# Shaping an antibody around a histidine on PaaB

A histidine sits on a helix of PaaB, a phenylacetic acid degradation protein from Bacillaceae, between a hydrophobic patch and an acidic loop. Here an antibody Fv is modelled around that histidine and changed round by round.

Target sequence: MNKQVEYVLFTRIKRGDDLMEIGSFKAADSELAKIYAEHIYDEEDWVEMQVVPKSEFISVRQPEPLFNKEGVK

Starting antibody: VH: QVQLQQSGPRLVRPSQTLSLTCAISGDSVSNSVVFLSWIRQSPSRGLEWLGRTVYEGEWKNDYAVSVKSRITVNPDTSRNQFTLQLNSVTPEDTALYYCARLVVYKRGSGYIEKHYWGQGTLVTVSS VL: QSALTQPASVSGSPGQSITISCTGTSSDIGKTKRVNWYQQHPDKAPKVLLYEVSKRPSGVSSRFSGSKSGNTASLTISGLQAEDQADYHCSSKASSNTWVFGGGTKLTVL

Predicted starting complex, target first:
């Protein structure tokens, strides 16, 4: 079974820049995630690229729901 | 050894849909990412990348702006093949069409690309 | 016109080195390492000679080397041989995960 894990991709152009989130994608594991980052999301010559499973983020504050609260799980 | 075998009609009338199939045979590499692409070649425009598909949790397509409104690339993993559909063709779509496969995998600390091309299918669009 | 500019033709004698240029913009060659070179003999499909500017696939002679500087990529063929007579194309990743090709260069071995 090929489980798909969502990864968030962070990059920067110059060593003095902060890492910035530029996208997300699904991959079976971190090795494939690195291939995706290098070959799909390599539209700039980034000096650094990092991927993090989205499940590793810890929410501190969430936006309030806008509509239809009865249907939200 | 991976081989790409192309099939499809060689003559298509203007306004019809051009459909080509690329069948893939040979060993696959585990733990790899595969890109499936179509490229065409004509004397007036040279080589022209048309589009590609890749699986990243779902099939994702990217297409050249010049054909984006008319093109579809469809994978068929059960038959180990993929197709090109180009709608509403005109004589300007007359070209030698190639399918291509890119396999990317890790070796050591770096990555290796293996590139494969079909032999091409000459498609003529005329009345 | 092709998005990347190559000379229409180049020539050299056996044993010499020749270089073919491929000039794009800051939106393609100037910002990406995804630059490929292809060799195409008459009536044959293109064959990848180099990917990622300078990496050679298995089975490609070390006589083929590549580099880039700014918006220009270069293919160098050293020790020129009669079998090198062919068309040579470059490609680069461009905006929105698209790819663009050069117009091609006809190499004549004298």
């Amino acid at each position: 079974m090929n489980k798909q894990v969502e990864y968030v991709l962070f990059t920067r152009i110059k060593r003095g820049d902060d890492l910035m989130e530029i996208g997300s994608f699904k991959a079976a594991d971190s090795e494939l995630a690195k291939i995706y980052a290098e070959h799909i999301y390599d539209e700039e010559d980034w000096v650094e690229m990092q991927v993090v499973p989205k499940s590793e983020f810890i929410s501190v504050r969430q936006p309030e729901p806008l509509f239809n609260k009865e249907g939200v799980k | 050894q991976v081989q790409l075998q192309q099939s499809g009609p060689r003559l298509v009338r203007p306004s019809q849909t051009l459909s080509l199939t690329c069948a893939i045979s040979g060993d696959s590499v585990s733990n790899s990412v595969v890109f499936l692409s179509w490229i065409r070649q004509s004397p007036s425009r040279g080589l022209e990348w048309l589009g590609r598909t890749v699986y990243e949790g779902e099939w994702k397509n990217d297409y050249a702006v010049s054909v984006k409104s008319r093109i579809t690339v469809n994978p068929d993993t059960s038959r180990n093949q993929f197709t090109l559909q180009l709608n509403s063709v005109t004589p300007e779509d007359t070209a030698l069409y190639y399918c291509a496969r890119l396999v990317v995998y890790k070796r050591g600390s770096g990555y290796i690309e293996k590139h494969y091309w079909g032999q091409g299918t000459l498609v003529t669009v005329s009345s | 016109q092709s998005a990347l500019t190559q000379p229409a033709s180049v020539s050299g004698s056996p044993g010499q080195s020749i270089t073919i240029s491929c000039t794009g913009t800051s939106s393609d060659i100037g910002k990406t390492k995804r630059v490929n070179w292809y060799q195409q003999h008459p009536d044959k499909a293109p064959k990848v000679l180099l990917y990622e500017v300078s990496k050679r696939p298995s089975g490609v002679s070390s006589r083929f080397s590549g580099s880039k500087s700014g918006n220009t990529a270069s293919l160098t063929i050293s020790g020129l041989q009669a079998e090198d007579q062919a068309d040579y194309h470059c490609s680069s990743k461009a905006s929105s995960n698209t790819w663009v090709f050069g117009g091609g260069t006809k190499l004549t071995v004298l």

All structures and outcomes here are computed predictions, and real binding may differ. Antibody residues are marked HC (heavy chain) or LC (light chain) and numbered sequentially along each chain. Unmarked residues belong to PaaB.

At the start, HC Phe35, HC Val104 and HC Tyr111 surround the histidine, His39, while HC Glu113 hydrogen-bonds to it. The heavy chain covers Ile35, Tyr36 and Ile40, and basic light-chain residues meet Glu38, Asp42 and Glu44. Each round modifies the parent, the best design so far.

## Round 1: HC Gly57→Tyr + LC Lys31→Arg

HC Gly57 grazes Gln4 and Lys26, while LC Lys31 pairs with Glu44 and bonds backbone to backbone with Asp45. The changes are predicted to be neutral, so the parent stays. The tyrosine lies against Gln4 and Lys26, and the arginine keeps Glu44 but trades Asp45 for Glu43. Lost heavy-chain contacts with Tyr36 and Ile40 may offset the gains.

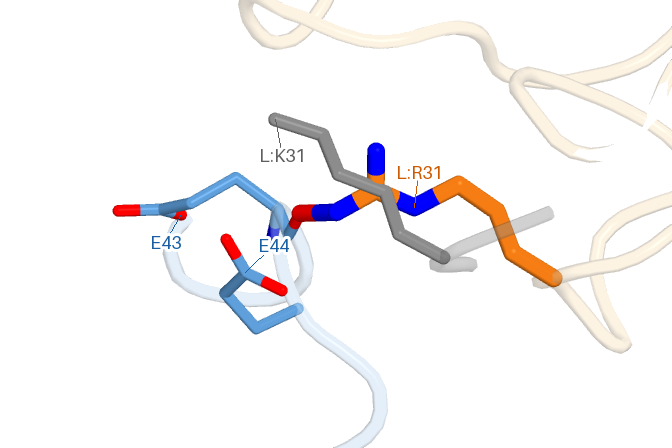
LC Lys31→Arg beside Glu43 and Glu44, with the old side chain gray, the new one orange and target residues blue. These views use one predicted model apiece and draw its polar contacts as dashes; some don't hold up in repeat predictions, and the text doesn't count them.

## Round 2: HC Glu113→His + LC Lys31→Asn

HC Glu113 hydrogen-bonds to His39, and LC Lys31 forms a salt bridge with Glu44. This variant ranks lower and is dropped. The new histidine still bonds to His39, but the asparagine hardly reaches Glu44 or Asp45. Removing a positive charge beside the acidic loop is a plausible cost.

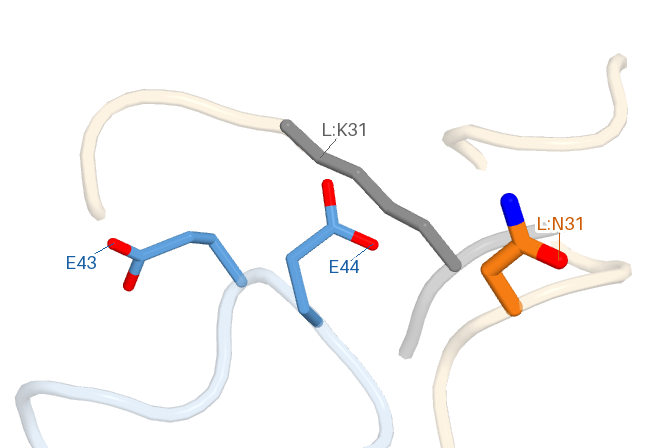
LC Lys31→Asn near Glu43 and Glu44.

## Round 3: HC Phe35→Tyr + LC Ser96→Asp

HC Phe35 rests on His39 and Ile40, and LC Ser96 brushes Glu43. The pair is predicted to be deleterious and is discarded. The modelled complex is too uncertain to read contacts from. A hydroxyl in a snug site or an acid near Glu43 could each be unfavorable, but that is conjecture.

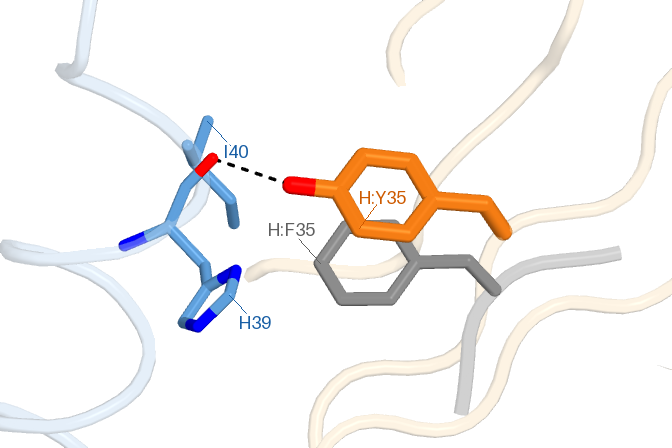
HC Phe35→Tyr with His39 and Ile40.

## Round 4: HC Tyr55→Phe + HC Glu56→Ala

The backbone of HC Tyr55 bonds to Tyr36. HC Glu56 lies against Tyr36 and Ile40 and hydrogen-bonds to Tyr41. The new design is predicted to bind better and becomes the parent.

The phenylalanine makes no lasting contact, while the alanine nestles against Ala27 and Tyr36 and bonds backbone to backbone with Ala28. A small, uncharged residue may let the loop settle more comfortably, though the two changes are not tested separately.

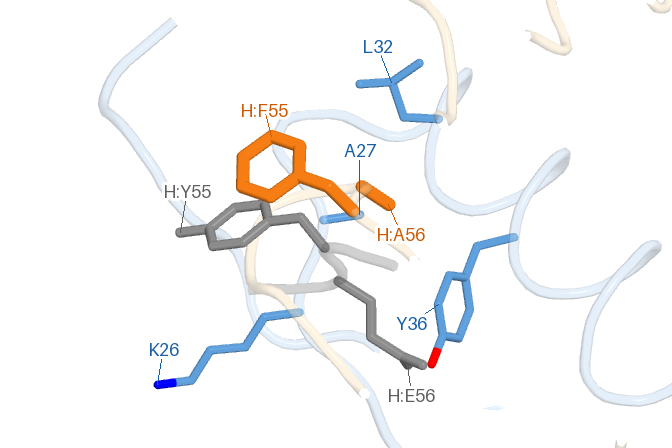
HC Tyr55→Phe + HC Glu56→Ala near Lys26, Ala27, Leu32 and Tyr36, with the old binder laid onto the new pose.

## Round 5: HC Ala56→Ile + HC Lys60→Val

HC Ala56 contacts Ala27, Ala28 and Tyr36, while HC Lys60 skims Ser24 and Tyr36. The result scores below the parent and is set aside. Isoleucine keeps alanine's contacts and valine stays peripheral, so the contacts offer no clear explanation.

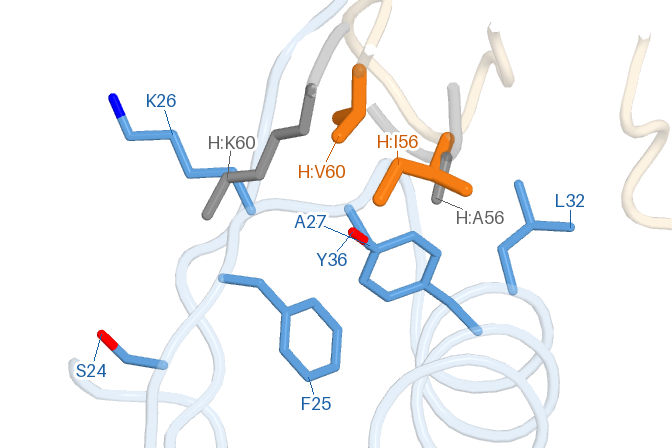
HC Ala56→Ile + HC Lys60→Val around Ser24, Lys26, Ala27 and Tyr36.

## Round 6: HC Leu36→Glu + HC Lys106→Pro

HC Leu36 has no stable target contact, and HC Lys106 sits near another positive charge, Lys34. Together the changes are expected to enhance affinity, and both carry forward.

The glutamate does not engage PaaB, but the proline fits against Glu31, Leu32 and Ile35. The likeliest reading is that a compact nonpolar ring replaces charge repulsion with packing along the helix.

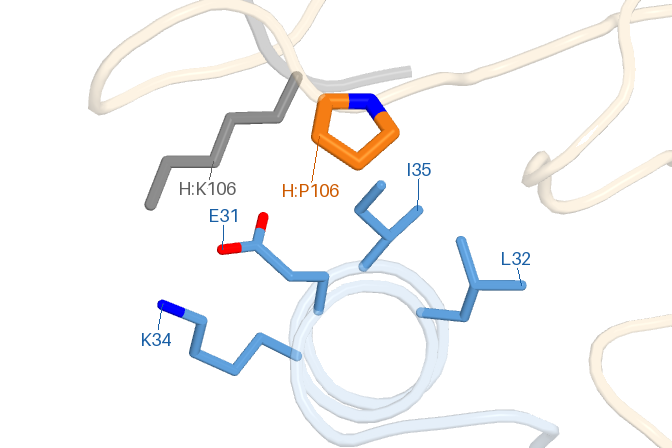
HC Lys106→Pro beside Glu31, Leu32, Lys34 and Ile35.

## Round 7: HC His115→Tyr + LC Trp99→Phe

Neither original residue touches PaaB consistently. The variant ranks about level with the parent, which is retained. The replacements also stay out of the interface, in keeping with that result.

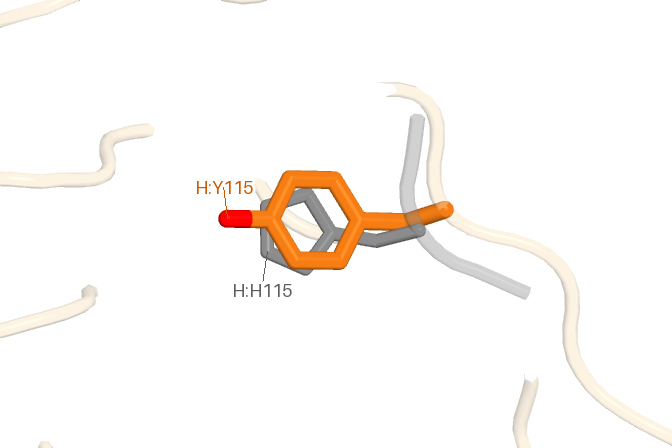
HC His115→Tyr, with no target residue close enough to draw.

## Round 8: HC Gly57→Ala + LC Arg34→Gln

HC Gly57 bonds to Gln4 through its backbone. LC Arg34 forms salt bridges with Glu38 and Asp42 and leans on His39. The predicted effect is neutral, and neither change is kept.

Glutamine gives up the salt bridges but bonds to the backbones of Glu38 and His39. Alanine adds packing against Gln4, Lys26 and Ala27, so gains and losses may cancel.

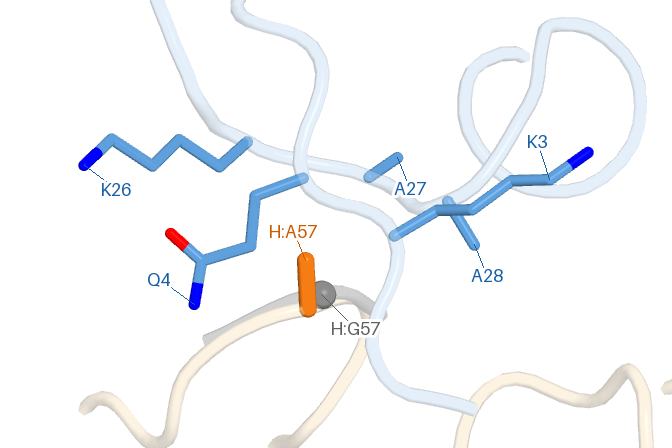
HC Gly57→Ala near Gln4, Lys26 and Ala27.

## Round 9: HC Glu113→Leu + LC Asn97→Tyr

HC Glu113 hydrogen-bonds to His39, while LC Asn97 bonds to Glu43 and the backbone of Ile40. Replacing them is expected to reduce affinity, so the parent stands. Leucine scarcely meets His39, and tyrosine spreads over Ile40, Tyr41 and Glu43 but loses the Ile40 bond. Extra packing apparently cannot repay the lost hydrogen bonds.

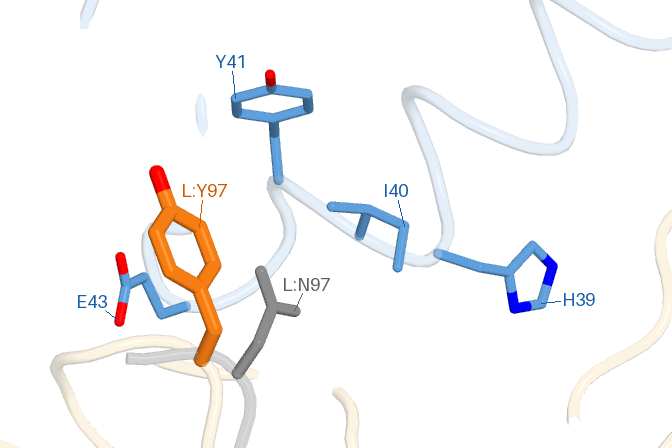
LC Asn97→Tyr with His39, Ile40, Tyr41 and Glu43.

## Round 10: HC Ser109→Gly + LC Trp99→Phe

Both original residues lack a steady target contact. This design ranks higher and takes over as parent.

The new residues make no steady contact either, but HC Tyr111 now reaches Glu38, and the backbones of LC Lys33 and LC Arg34 bond to Asp42. HC Ala56 lets go of Ala27 and Ala28. Glycine may allow its loop to adjust, since the same phenylalanine was part of a neutral pair in round 7, but neither change is tested alone.

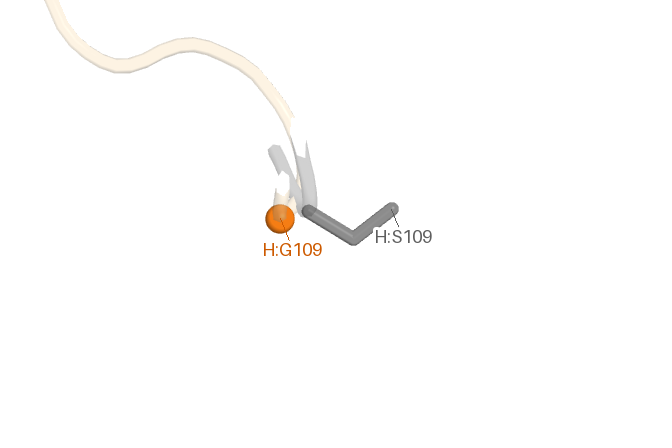
HC Ser109→Gly, with no target residue within drawing range.

## Round 11: HC Arg52→Tyr + HC Gly57→Asn

HC Arg52 just reaches Ile40, and the backbone of HC Gly57 bonds to Gln4. The variant scores far below the parent and is rejected. Tyrosine meets Ile40 and asparagine contacts Gln4, Lys26 and Ala27, yet HC Tyr111 loses Glu38 and LC Lys31 loses Glu43. The local gains may disturb the fit elsewhere.

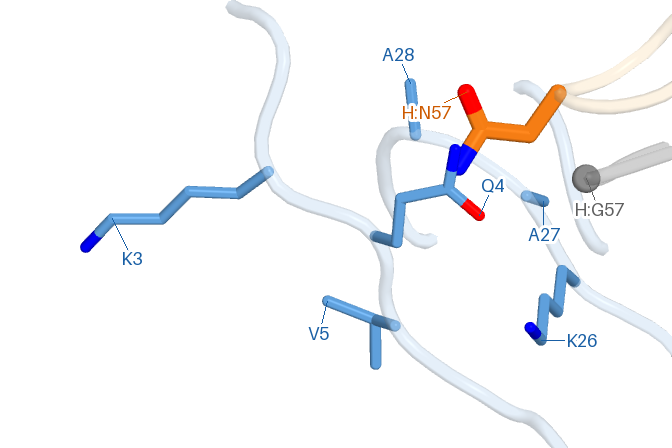
HC Gly57→Asn beside Gln4, Lys26 and Ala27.

## Round 12: HC Val33→Thr + HC Ala56→Phe

HC Val33 sits against Leu32 and Ile35, and HC Ala56 against Tyr36. This pair is predicted to bind far worse and goes no further. Threonine makes only glancing contact, and phenylalanine gains no new partner. A polar group on the hydrophobic patch and added bulk near Tyr36 may both contribute.

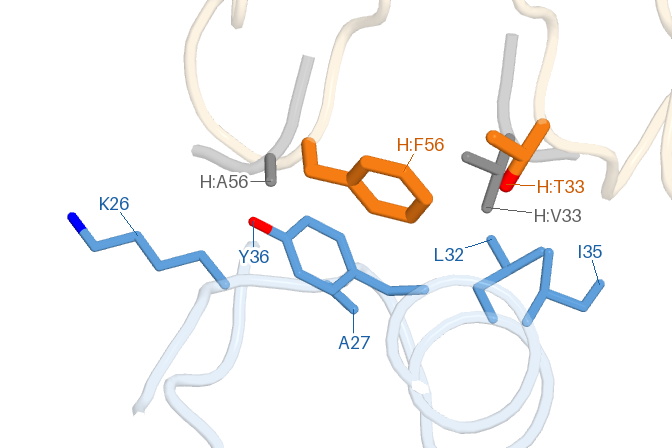
HC Val33→Thr + HC Ala56→Phe near Leu32, Ile35 and Tyr36.

## Round 13: HC Ser32→Gly + HC Ala56→Arg

HC Ser32 grazes Leu32, while HC Ala56 rests on Tyr36. The parent stays, as the variant ranks lower. Glycine remains marginal, and arginine stretches across Tyr36 and Ile40 while HC Val54 loses Tyr36. A long, charged side chain may crowd this hydrophobic surface.

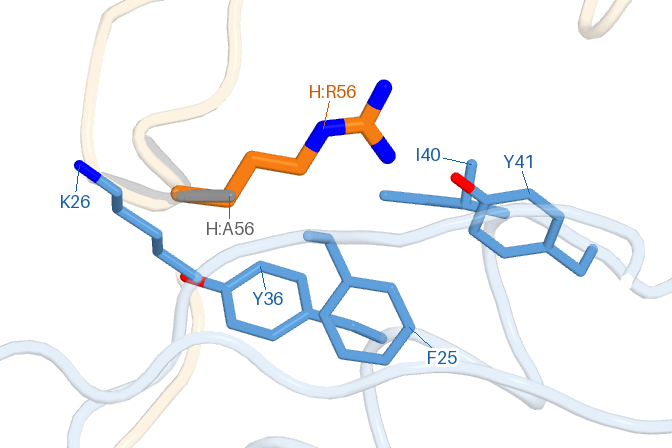
HC Ala56→Arg with Lys26, Tyr36, Ile40 and Tyr41.

## Round 14: HC Val34→His + HC Pro106→Lys

HC Val34 makes no lasting target contact, while HC Pro106 covers Glu31, Leu32 and Ile35. The changes are predicted to be strongly deleterious and are not adopted.

The histidine finds no steady partner. The restored lysine forms a salt bridge with Glu31, but abandons Leu32 and Ile35 and again approaches Lys34. This supports the reading of round 6, although the histidine may share the blame.

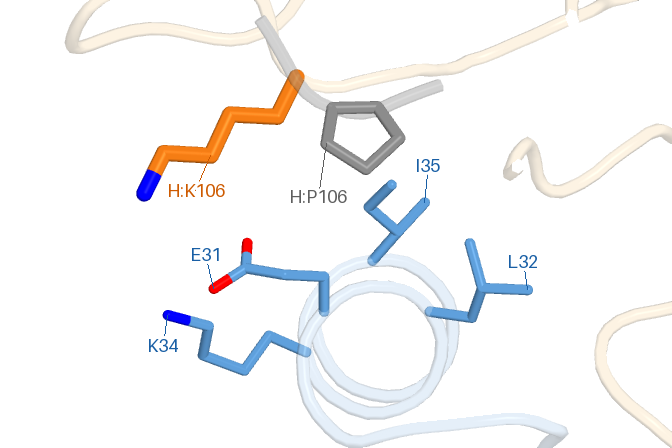
HC Pro106→Lys beside Glu31, Leu32, Lys34 and Ile35.

## Round 15: HC Gly57→Trp + LC Thr32→Arg

HC Gly57 hydrogen-bonds to Gln4, and LC Thr32 to Asp42. The design scores below the parent and is dropped. Tryptophan covers Gln4 and Lys26 through Ala28 but loses the Gln4 bond, while arginine pairs with Glu43 and bonds to the Asp42 backbone. HC Phe35 loses Ile40 and HC Tyr111 loses Glu38, suggesting that bulk at the edges loosens the center.

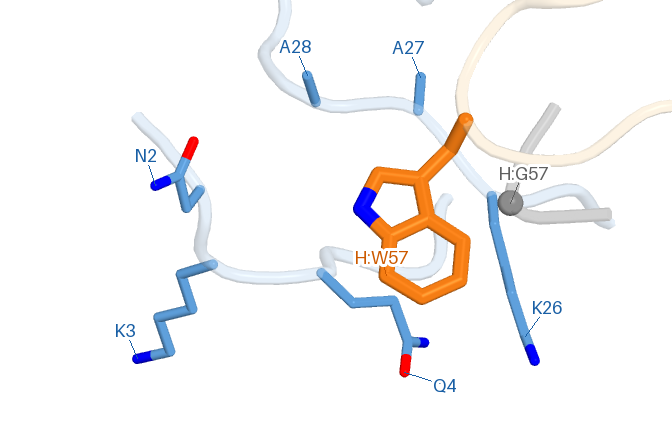
HC Gly57→Trp near Gln4, Lys26, Ala27 and Ala28, with the old binder laid onto the new pose.

## The resulting design

The best design comes from round 10 and carries HC Leu36→Glu + HC Tyr55→Phe + HC Glu56→Ala + HC Lys106→Pro + HC Ser109→Gly + LC Trp99→Phe. It ranks far higher than the start, and its interface is predicted with confidence.

Final antibody: VH: QVQLQQSGPRLVRPSQTLSLTCAISGDSVSNSVVFESWIRQSPSRGLEWLGRTVFAGEWKNDYAVSVKSRITVNPDTSRNQFTLQLNSVTPEDTALYYCARLVVYPRGGGYIEKHYWGQGTLVTVSS VL: QSALTQPASVSGSPGQSITISCTGTSSDIGKTKRVNWYQQHPDKAPKVLLYEVSKRPSGVSSRFSGSKSGNTASLTISGLQAEDQADYHCSSKASSNTFVFGGGTKLTVL

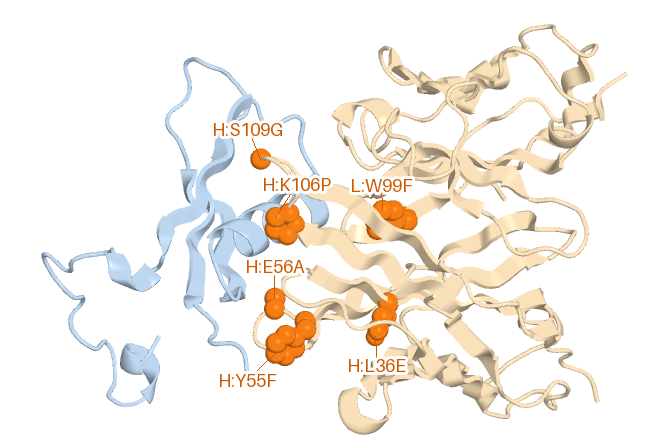
The whole final complex, with PaaB pale blue, the antibody pale orange and side chains that differ from the start as orange spheres.

## What PaaB wants from a binder

The predictions favor nonpolar cover along the helix: HC Val33 and HC Pro106 over Leu32 and Ile35, with HC Phe35, HC Val104 and HC Tyr111 around His39. They also favor keeping polar partners, namely HC Glu113 for the His39 side chain and LC Lys93 and LC Asn97 for the nearby backbone.

The acidic loop is met by basic and hydrogen-bonding residues, with LC Lys31 at Glu44 and LC Thr32 and LC Arg34 at Asp42. Not every salt bridge looks essential, since LC Gln34 appears in a neutral pair.

Near Tyr36 and Gln4, the predictions favor the small HC Ala56 and HC Gly57. Every design with a larger residue at HC position 56 ranks below its alanine counterpart, and no pair replacing HC Gly57 ranks higher. Because all changes come in pairs, these preferences remain inferences. They argue against placing positive charge near Lys34, trading central hydrogen bonds for bulk, or adding edge contacts at the expense of the fit along the helix.